Engineer: The target is an FHA domain-containing protein from Corynebacterium, possibly one domain of it: MRATVEISSIDDVPEALRALTDREPSEWVALRAVDTTPGGKLRVYAGRLAGRHQPGPNGTLAAELRVAPGAQVTVWVESGHEHYVLAQSEGLRLDGTALERGQVGRIAAGHLAVTLRNTGEETGRALLFGRVS
The starting binder is a nanobody: QVQLQESGGGLVQAGGSLRLSCTYSGQTSSTDGFGWFRQAPGKERETVATIQIIYGYPQYADAVKGRFTISRDNAKDTVYLEMNSLKPEDTAVYYCASIRFDRDGTPEFNWGQGTQVTVSS

In silico complex, binder last:
């Protein structure tokens, strides 16, 4: 079932999650595009994602995403978490919903993945947060 | 289409270990990954662990972190779930599934028939 994205703002993301981006991140790891070309990469500030684990509060995730121009990536996530995606660039679509720069898309718990498409001509940038719901 | 068969379930005492196997067959060219899921009586099916085909990245539910390990043996067309430090709350029917994401990110599953795991206190 395709996720419903609730549009909100950074102020609606719990402050404790936002603060996790102050931590030392993991190395970058590749993300598969829908096609055969490299689609993007991510790195983790806290929690587990894409085979990386950084220390942090139980049941939390904070990560940075980069998506190549015109690419679409699927990020496999913990389904027991709710997720927030903050768009830091123009042209991003989260599970089919357009996010303007500075907007947050919220996805309730219950989903195995989130999909981020960059319709722009510059590198797409986003933050991904998750927490036990 | 992918077909899956689980095995390895059974009765085990709390603190014990069990290894589940999921043998898959058929055409897997469009499969993005595999997962183990579980369903206890009166509850909805929940994700336990997933593994991507391309990069082999695993993902785990919080409740099983550090106790369960998902892995894939490509030579045997088999996905495993190694379960350690089992608790009574792990009691459930465990299902293997192949997972394919369409272009919009919507998952499609092919389910196995399930194998019972019972953890006695």
């Amino acid at each position: 079932m395709r996720a419903t994205v609730e549009i909100s703002s950074i102020d609606d993301v719990p402050e404790a999650l936002r603060a996790l981006t102050d931590r030392e991140p993991s190395e970058w790891v590749a993300l598969r595009a829908v096609d055969t070309t490299p689609g993007g990469k991510l790195r983790v500030y806290a929690g587990r994602l894409a085979g990386r684990h950084q220390p942090g509060p139980n049941g939390t995730l904070a990560a940075e995403l980069r998506v190549a121009p015109g690419a679409q990536v699927t990020v496999w996530v913990e389904s027991g978490h709710e997720h927030y995606v903050l768009a830091q660039s123009e042209g991003l679509r989260l599970d089919g919903t357009a996010l303007e720069r500075g907007q947050v898309g919220r996805i309730a718990a219950g989903h195995l993945a989130v999909t981020l498409r960059n319709t722009g001509e510059e590198t797409g940038r986003a933050l991904l947060f998750g927490r036990v719901s | 289409q992918v077909q899956l068969q689980e095995s390895g379930g059974g009765l085990v005492q709390a603190g014990g270990s069990l290894r589940l196997s999921c043998t898959y067959s058929g055409q897997t060219s469009s499969t993005d990954g595999f997962g183990w899921f579980r369903q206890a009586p009166g509850k909805e099916r929940e994700t336990v662990a997933t593994i991507q085909i391309i990069y082999g990245y695993p993902q785990y539910a919080d409740a099983v972190k550090g106790r369960f390990t998902i892995s894939r043996d490509n030579a045997k067309d088999t996905v495993y779930l190694e379960m350690n430090s089992l608790k009574p709350e792990d009691t459930a029917v465990y299902y293997c599934a192949s997972i394919r994401f369409d272009r919009d990110g919507t998952p499609e599953f092919n389910w196995g028939q399930g194998t019972q795991v019972t953890v006695s206190s």
Where does it sit?

Analyst: On strands bearing target T74 and W76, and on nearby loops bearing M1, R32 and L112. Binder CDR2 and CDR3 share W76, and the framework reaches L112 and S79. Numbering is sequential along each chain. Every structure and binding effect here is computed, not measured.

Engineer: Suppose the binder carries R103S. Is it predicted to bind more poorly?

Analyst: Yes, more poorly. This CDR3 position keeps its backbone hydrogen bond to target Q72, while binder K65 leaves target R48 and binder Q59 gains a hydrogen bond. These shifts don't explain the decline.

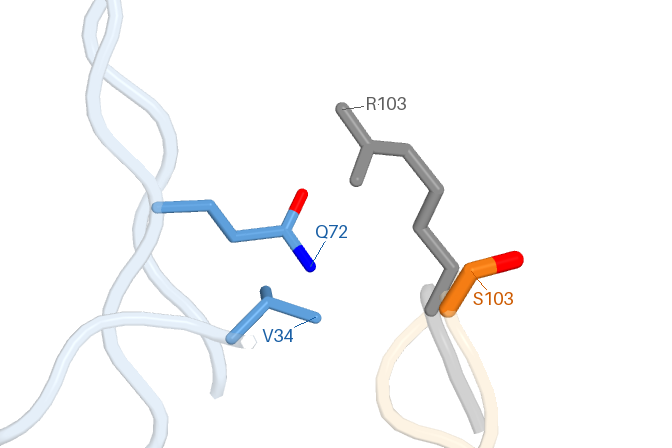
R103S near target V34 and Q72, with the old side chain gray, the new one orange and target residues blue. These views use one predicted model apiece and draw its polar contacts as dashes; the text follows the consensus of the predictions, so the two can differ.

Engineer: Explain what Q59L does.

Analyst: It enhances predicted binding and becomes the baseline. In CDR2, glutamine rests against target V77, whereas leucine covers W76 too, probably because a nonpolar side chain suits that greasy patch. Binder K65 also leaves the like-charged target R48.

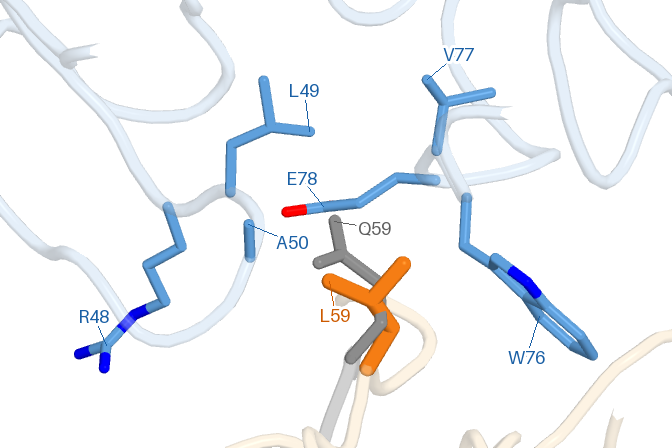
Q59L beside target W76 and V77.

Engineer: Is the Y57I+L59Q+T106K variant expected to bind worse?

Analyst: Yes, far worse. In CDR2, I57 keeps target A50 but loses G51. In CDR3, K106 gives up threonine's contact with target M1. Q59 hydrogen-bonds to the target's W76 backbone but undoes the earlier favorable edit, which likely contributes.

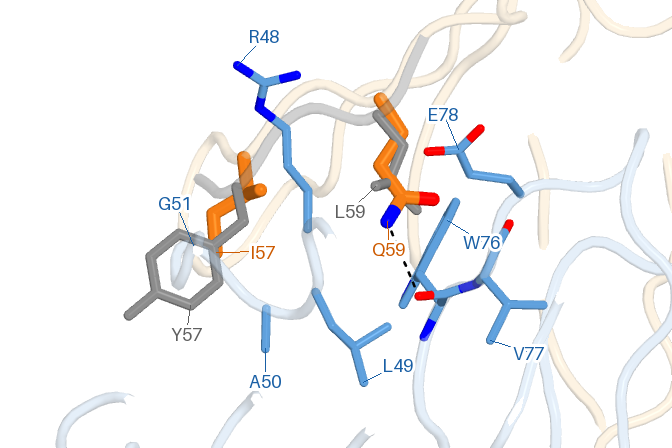
L59Q and Y57I near target A50, G51, W76 and V77.

Engineer: Does predicted binding survive T50I+L59V+D104G intact?

Analyst: No, it weakens sharply, with no reliable placement on the target. In the baseline, binder T50 and L59 both touch target W76, and D104 touches target R2. Reshaping the W76 contact may be costly, but this variant can't separate the edits.

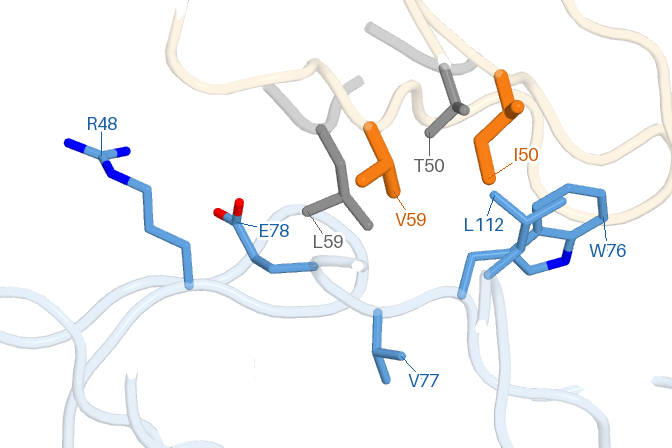
L59V and T50I around target W76 and V77.

Engineer: Is binding preserved with D104G alone?

Analyst: Yes, essentially preserved in the prediction, and the baseline stays. Glycine loses this CDR3 position's contact with target R2, so that contact appears dispensable. Suspicion for the previous variant shifts toward T50I and L59V.

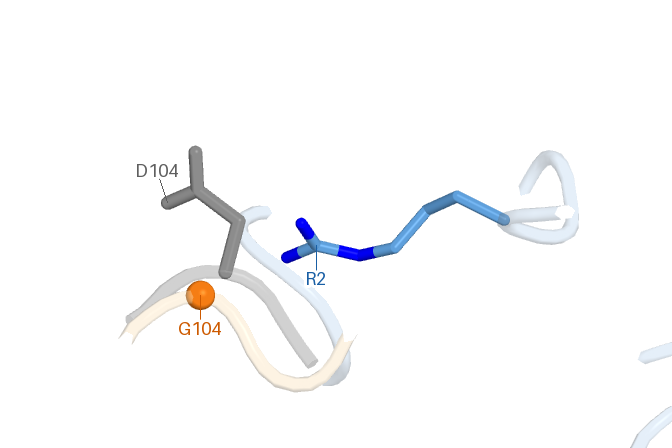
D104G beside target R2.

Engineer: Suppose L59W is present. Does the binder become poorer?

Analyst: Yes, it is predicted to be much poorer, and no dependable pose emerges. Tryptophan is hydrophobic too, but its rings may be too large for leucine's place against target W76 and V77.

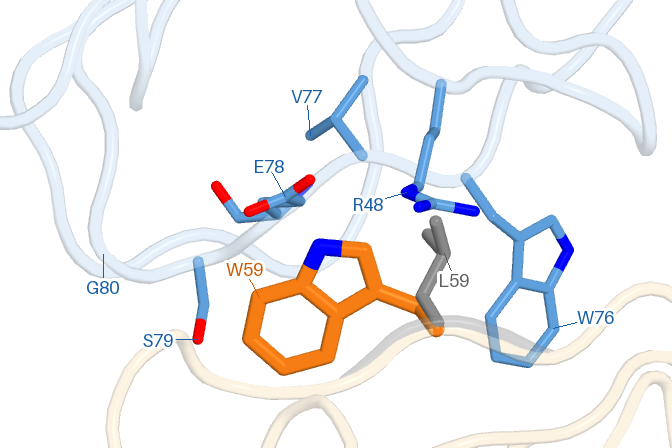
L59W laid onto the baseline pose, near target W76, V77 and E78.

Engineer: What does Y57F+F101G+R103E do?

Analyst: It severely impairs predicted binding, leaving the pose uncertain. Baseline Y57 touches target A50 and G51, R103 bonds to target Q72, and F101 spans target T74, W76 and A113. Removing F101's ring is a plausible cause, though not isolated.

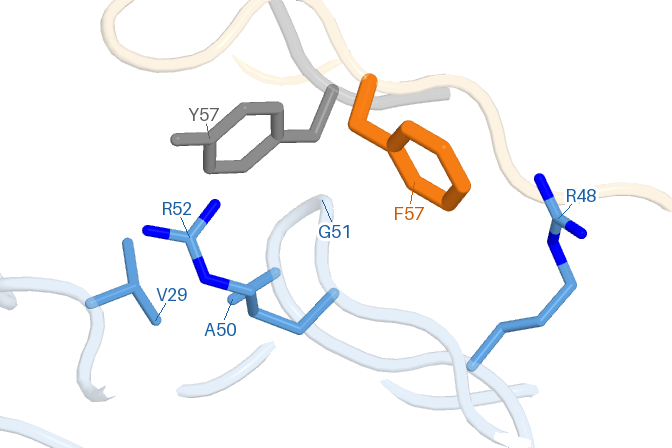
Y57F near target R48, A50 and G51.

Engineer: Is the D32V variant going to bind worse?

Analyst: Yes, far worse by the prediction. In the baseline this CDR1 aspartate only grazes target W76, and valine packs against it. However, binder Y55 loses target R32, and binder Y57 moves from target A50 to R48. The added nonpolar contact may come at the cost of disturbing CDR2.

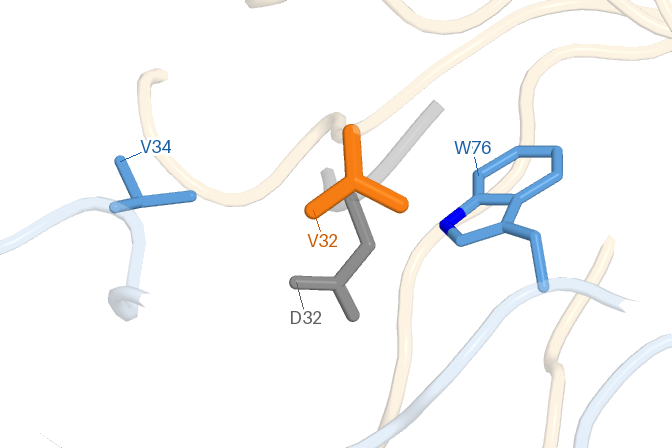
D32V near target V34 and W76.

Engineer: Does binding survive Y55N+Y57I+L59Q?

Analyst: No, it is expected to weaken. CDR2's Y55 lies against target R32 and hydrogen-bonds to its backbone, while asparagine makes no lasting contact. I57 retains target A50 and G51, but Q59 trades target W76 for E78. Either loss could matter.

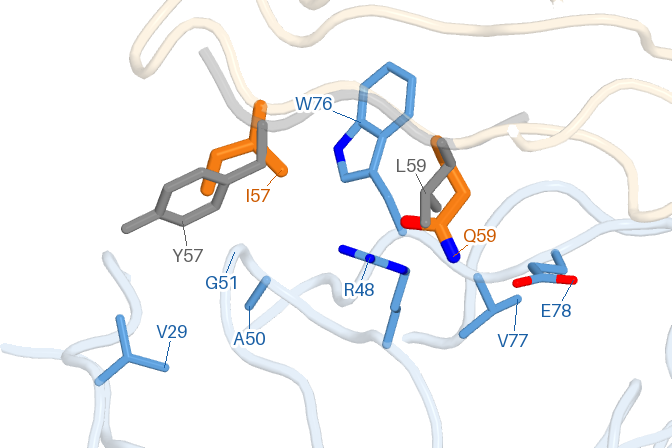
L59Q and Y57I near target A50, G51, V77 and E78.

Engineer: Is binding preserved in the I54Q+D102G+T106I variant?

Analyst: Yes, it is computed to be about the same, so none of these edits is kept. In CDR2, Q54 packs more fully on target R32 as binder Y55 lets go. In CDR3, G102 now brushes target Q72, and position 106 switches from target M1 to R2. The exchanges may cancel.

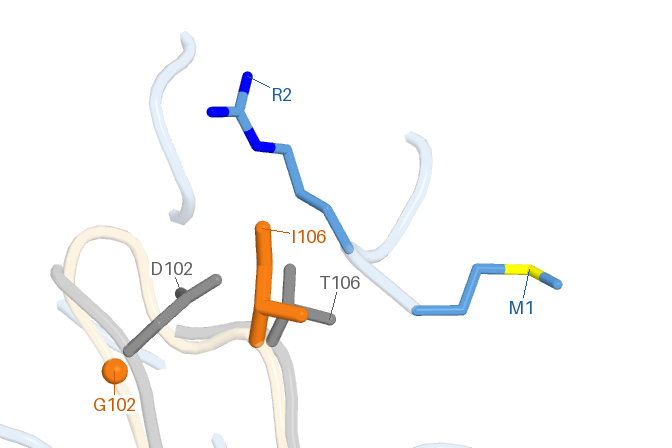
T106I and D102G near target M1 and R2.

Engineer: Suppose we have G33Y+L59I+P107L. Is that a poorer binder?

Analyst: Yes, far poorer in the model, with no trustworthy pose. Baseline G33, in CDR1, skims target W76, and P107, in CDR3, skims target M1. Larger residues may crowd those spots, or isoleucine's branching may fit position 59 badly.

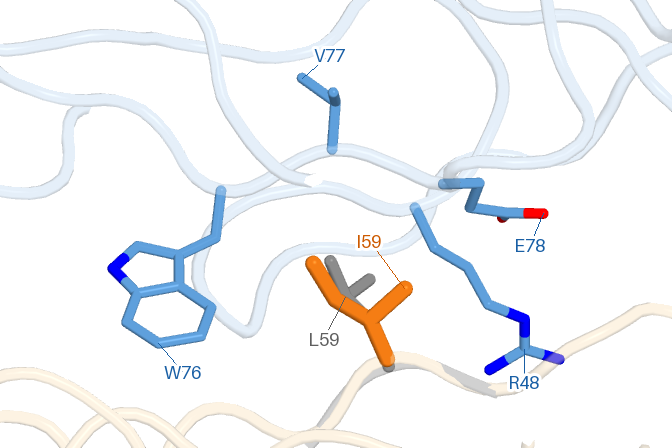
L59I laid onto the baseline pose, near target W76 and V77.

Engineer: Explain the effect of Q52V+Y57M+F109M.

Analyst: It impairs predicted binding. V52 in CDR2 still touches target W76, and M109 in CDR3 still touches target L112. M57 swaps target A50 for R48, and binder Y55 slides from target R32 to A50. That rearrangement might be the cost, but no single edit can be blamed.

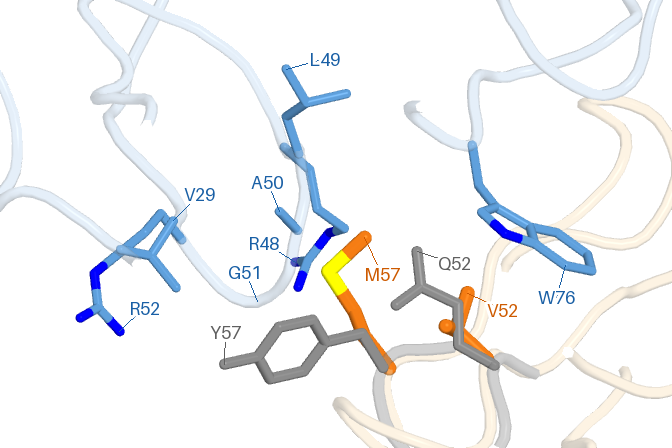
Y57M and Q52V near target R48, G51 and W76.

Engineer: Is the G33W variant expected to bind worse?

Analyst: Yes, far worse, and it finds no convincing pose. Glycine has no side chain and already lies close to target W76, so there may be no room for tryptophan.

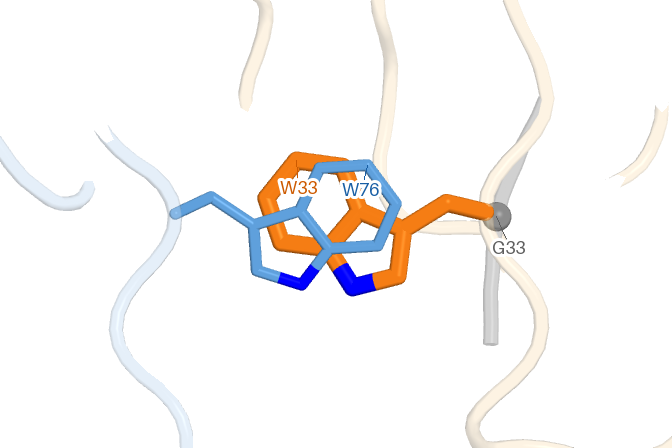
G33W laid onto the baseline pose, beside target W76.

Engineer: Does binding survive G33P intact?

Analyst: No, predicted binding falls steeply, although proline packs on target W76 and binder Y55 gains target L31. The contacts don't explain it. Since tyrosine, in combination, and tryptophan also fare badly, this position may need glycine's small size or backbone freedom.

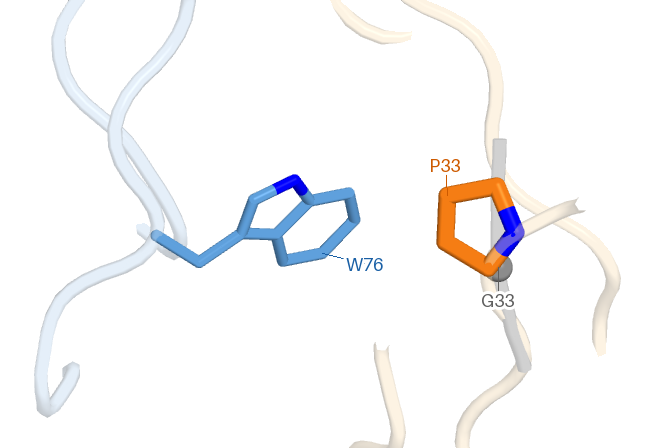
G33P beside target W76.

Engineer: Is binding preserved with D104G+T106V+F109L?

Analyst: Preserved and improved, in the prediction, making this the baseline. G104 lightly touches target R2, Q72 and T115. V106 covers target M1 and R2, where threonine reached only M1, and L109 keeps target L112. Binder Y55 loosens from target R32. D104G alone is neutral, so the gain probably involves the nonpolar edits, separately or in combination.

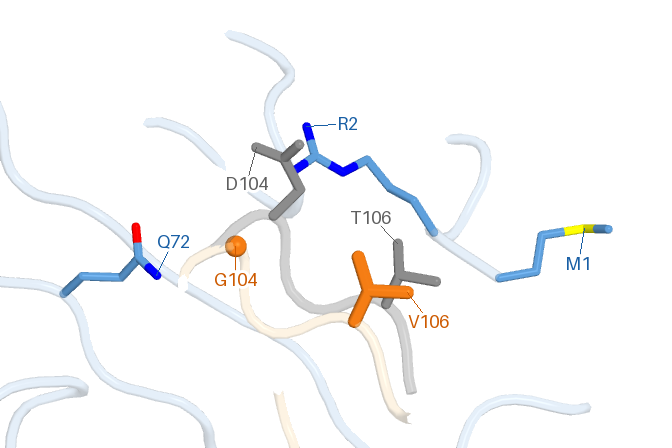
T106V and D104G near target M1, R2 and Q72.

Engineer: Suppose S30G+I54E+Y55N is added. Does the binder become poorer?

Analyst: No, it is predicted to be better, and becomes the baseline. Isoleucine 54 hardly reaches target R32, whereas glutamate lies against it and forms a salt bridge. N55 gives up tyrosine's now faint R32 contact, and CDR1 position 30 has no stable contact either way. Charge pairing is the likeliest explanation, though I54E is never tried alone.

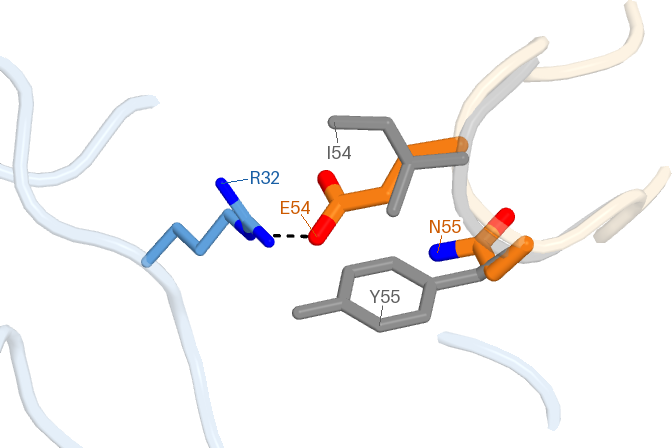
I54E and Y55N beside target R32.

Engineer: What does D32Y+G105M+P107L do?

Analyst: It greatly impairs predicted binding, and the pose becomes unreliable. Binder D32 sits just off target W76, G105 off target Q72, T74 and T115, and P107 off target M1. Each edit adds bulk, so crowding is plausible.

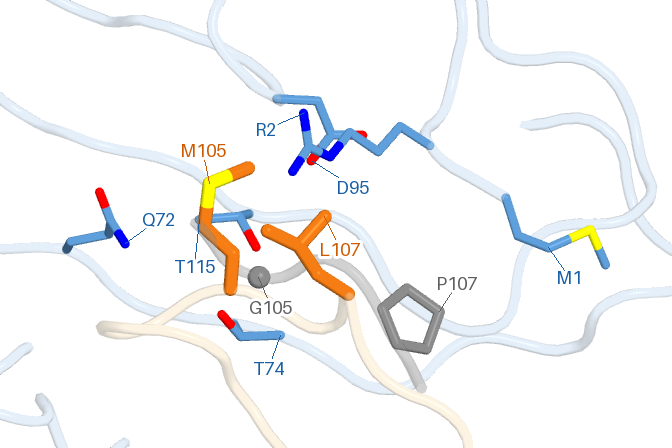
G105M and P107L near target M1, Q72, T74 and T115.

Engineer: Which design is best overall?

Analyst: The one carrying S30G+I54E+Y55N+Q59L+D104G+T106V+F109L. It has a confidently modelled interface and is predicted to bind far better than the start: QVQLQESGGGLVQAGGSLRLSCTYSGQTSGTDGFGWFRQAPGKERETVATIQIENGYPLYADAVKGRFTISRDNAKDTVYLEMNSLKPEDTAVYYCASIRFDRGGVPELNWGQGTQVTVSS

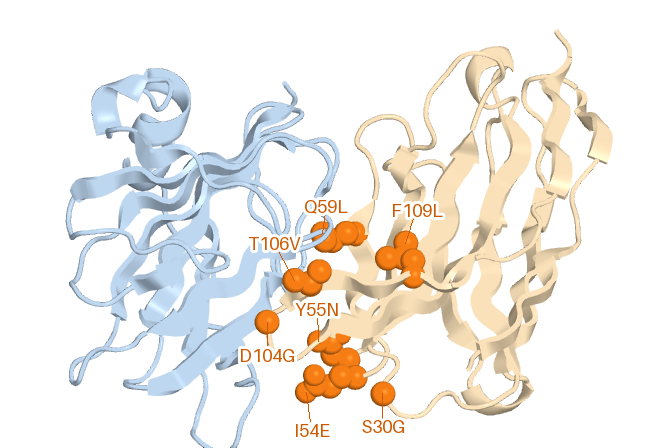
The final complex, target pale blue and binder pale orange, with side chains that differ from the start as orange spheres.

Engineer: What does this target want from a binder?

Analyst: The predictions favor close packing around target W76, supplied by binder T50, Q52, L59, I99 and F101. Leucine at 59 has the clearest support, beating both glutamine and tryptophan. Binder F37, I99 and L109 give target L112 nonpolar partners, Y57 covers target A50 and G51, and V106 covers target M1 and R2.

Around that core, they favor an acid at binder 54 facing target R32, and retaining R103, whose backbone bonds to target Q72. The framework adds hydrogen bonds from T47 to target S79 and from D62 to target H81, plus a salt bridge from K65 to target E78.

They disfavor replacing binder G33 or D32, even when that adds contact with target W76. With less certainty, since the edits come in groups, they also disfavor removing F101's ring, putting valine or isoleucine at 59, and enlarging G105 or P107.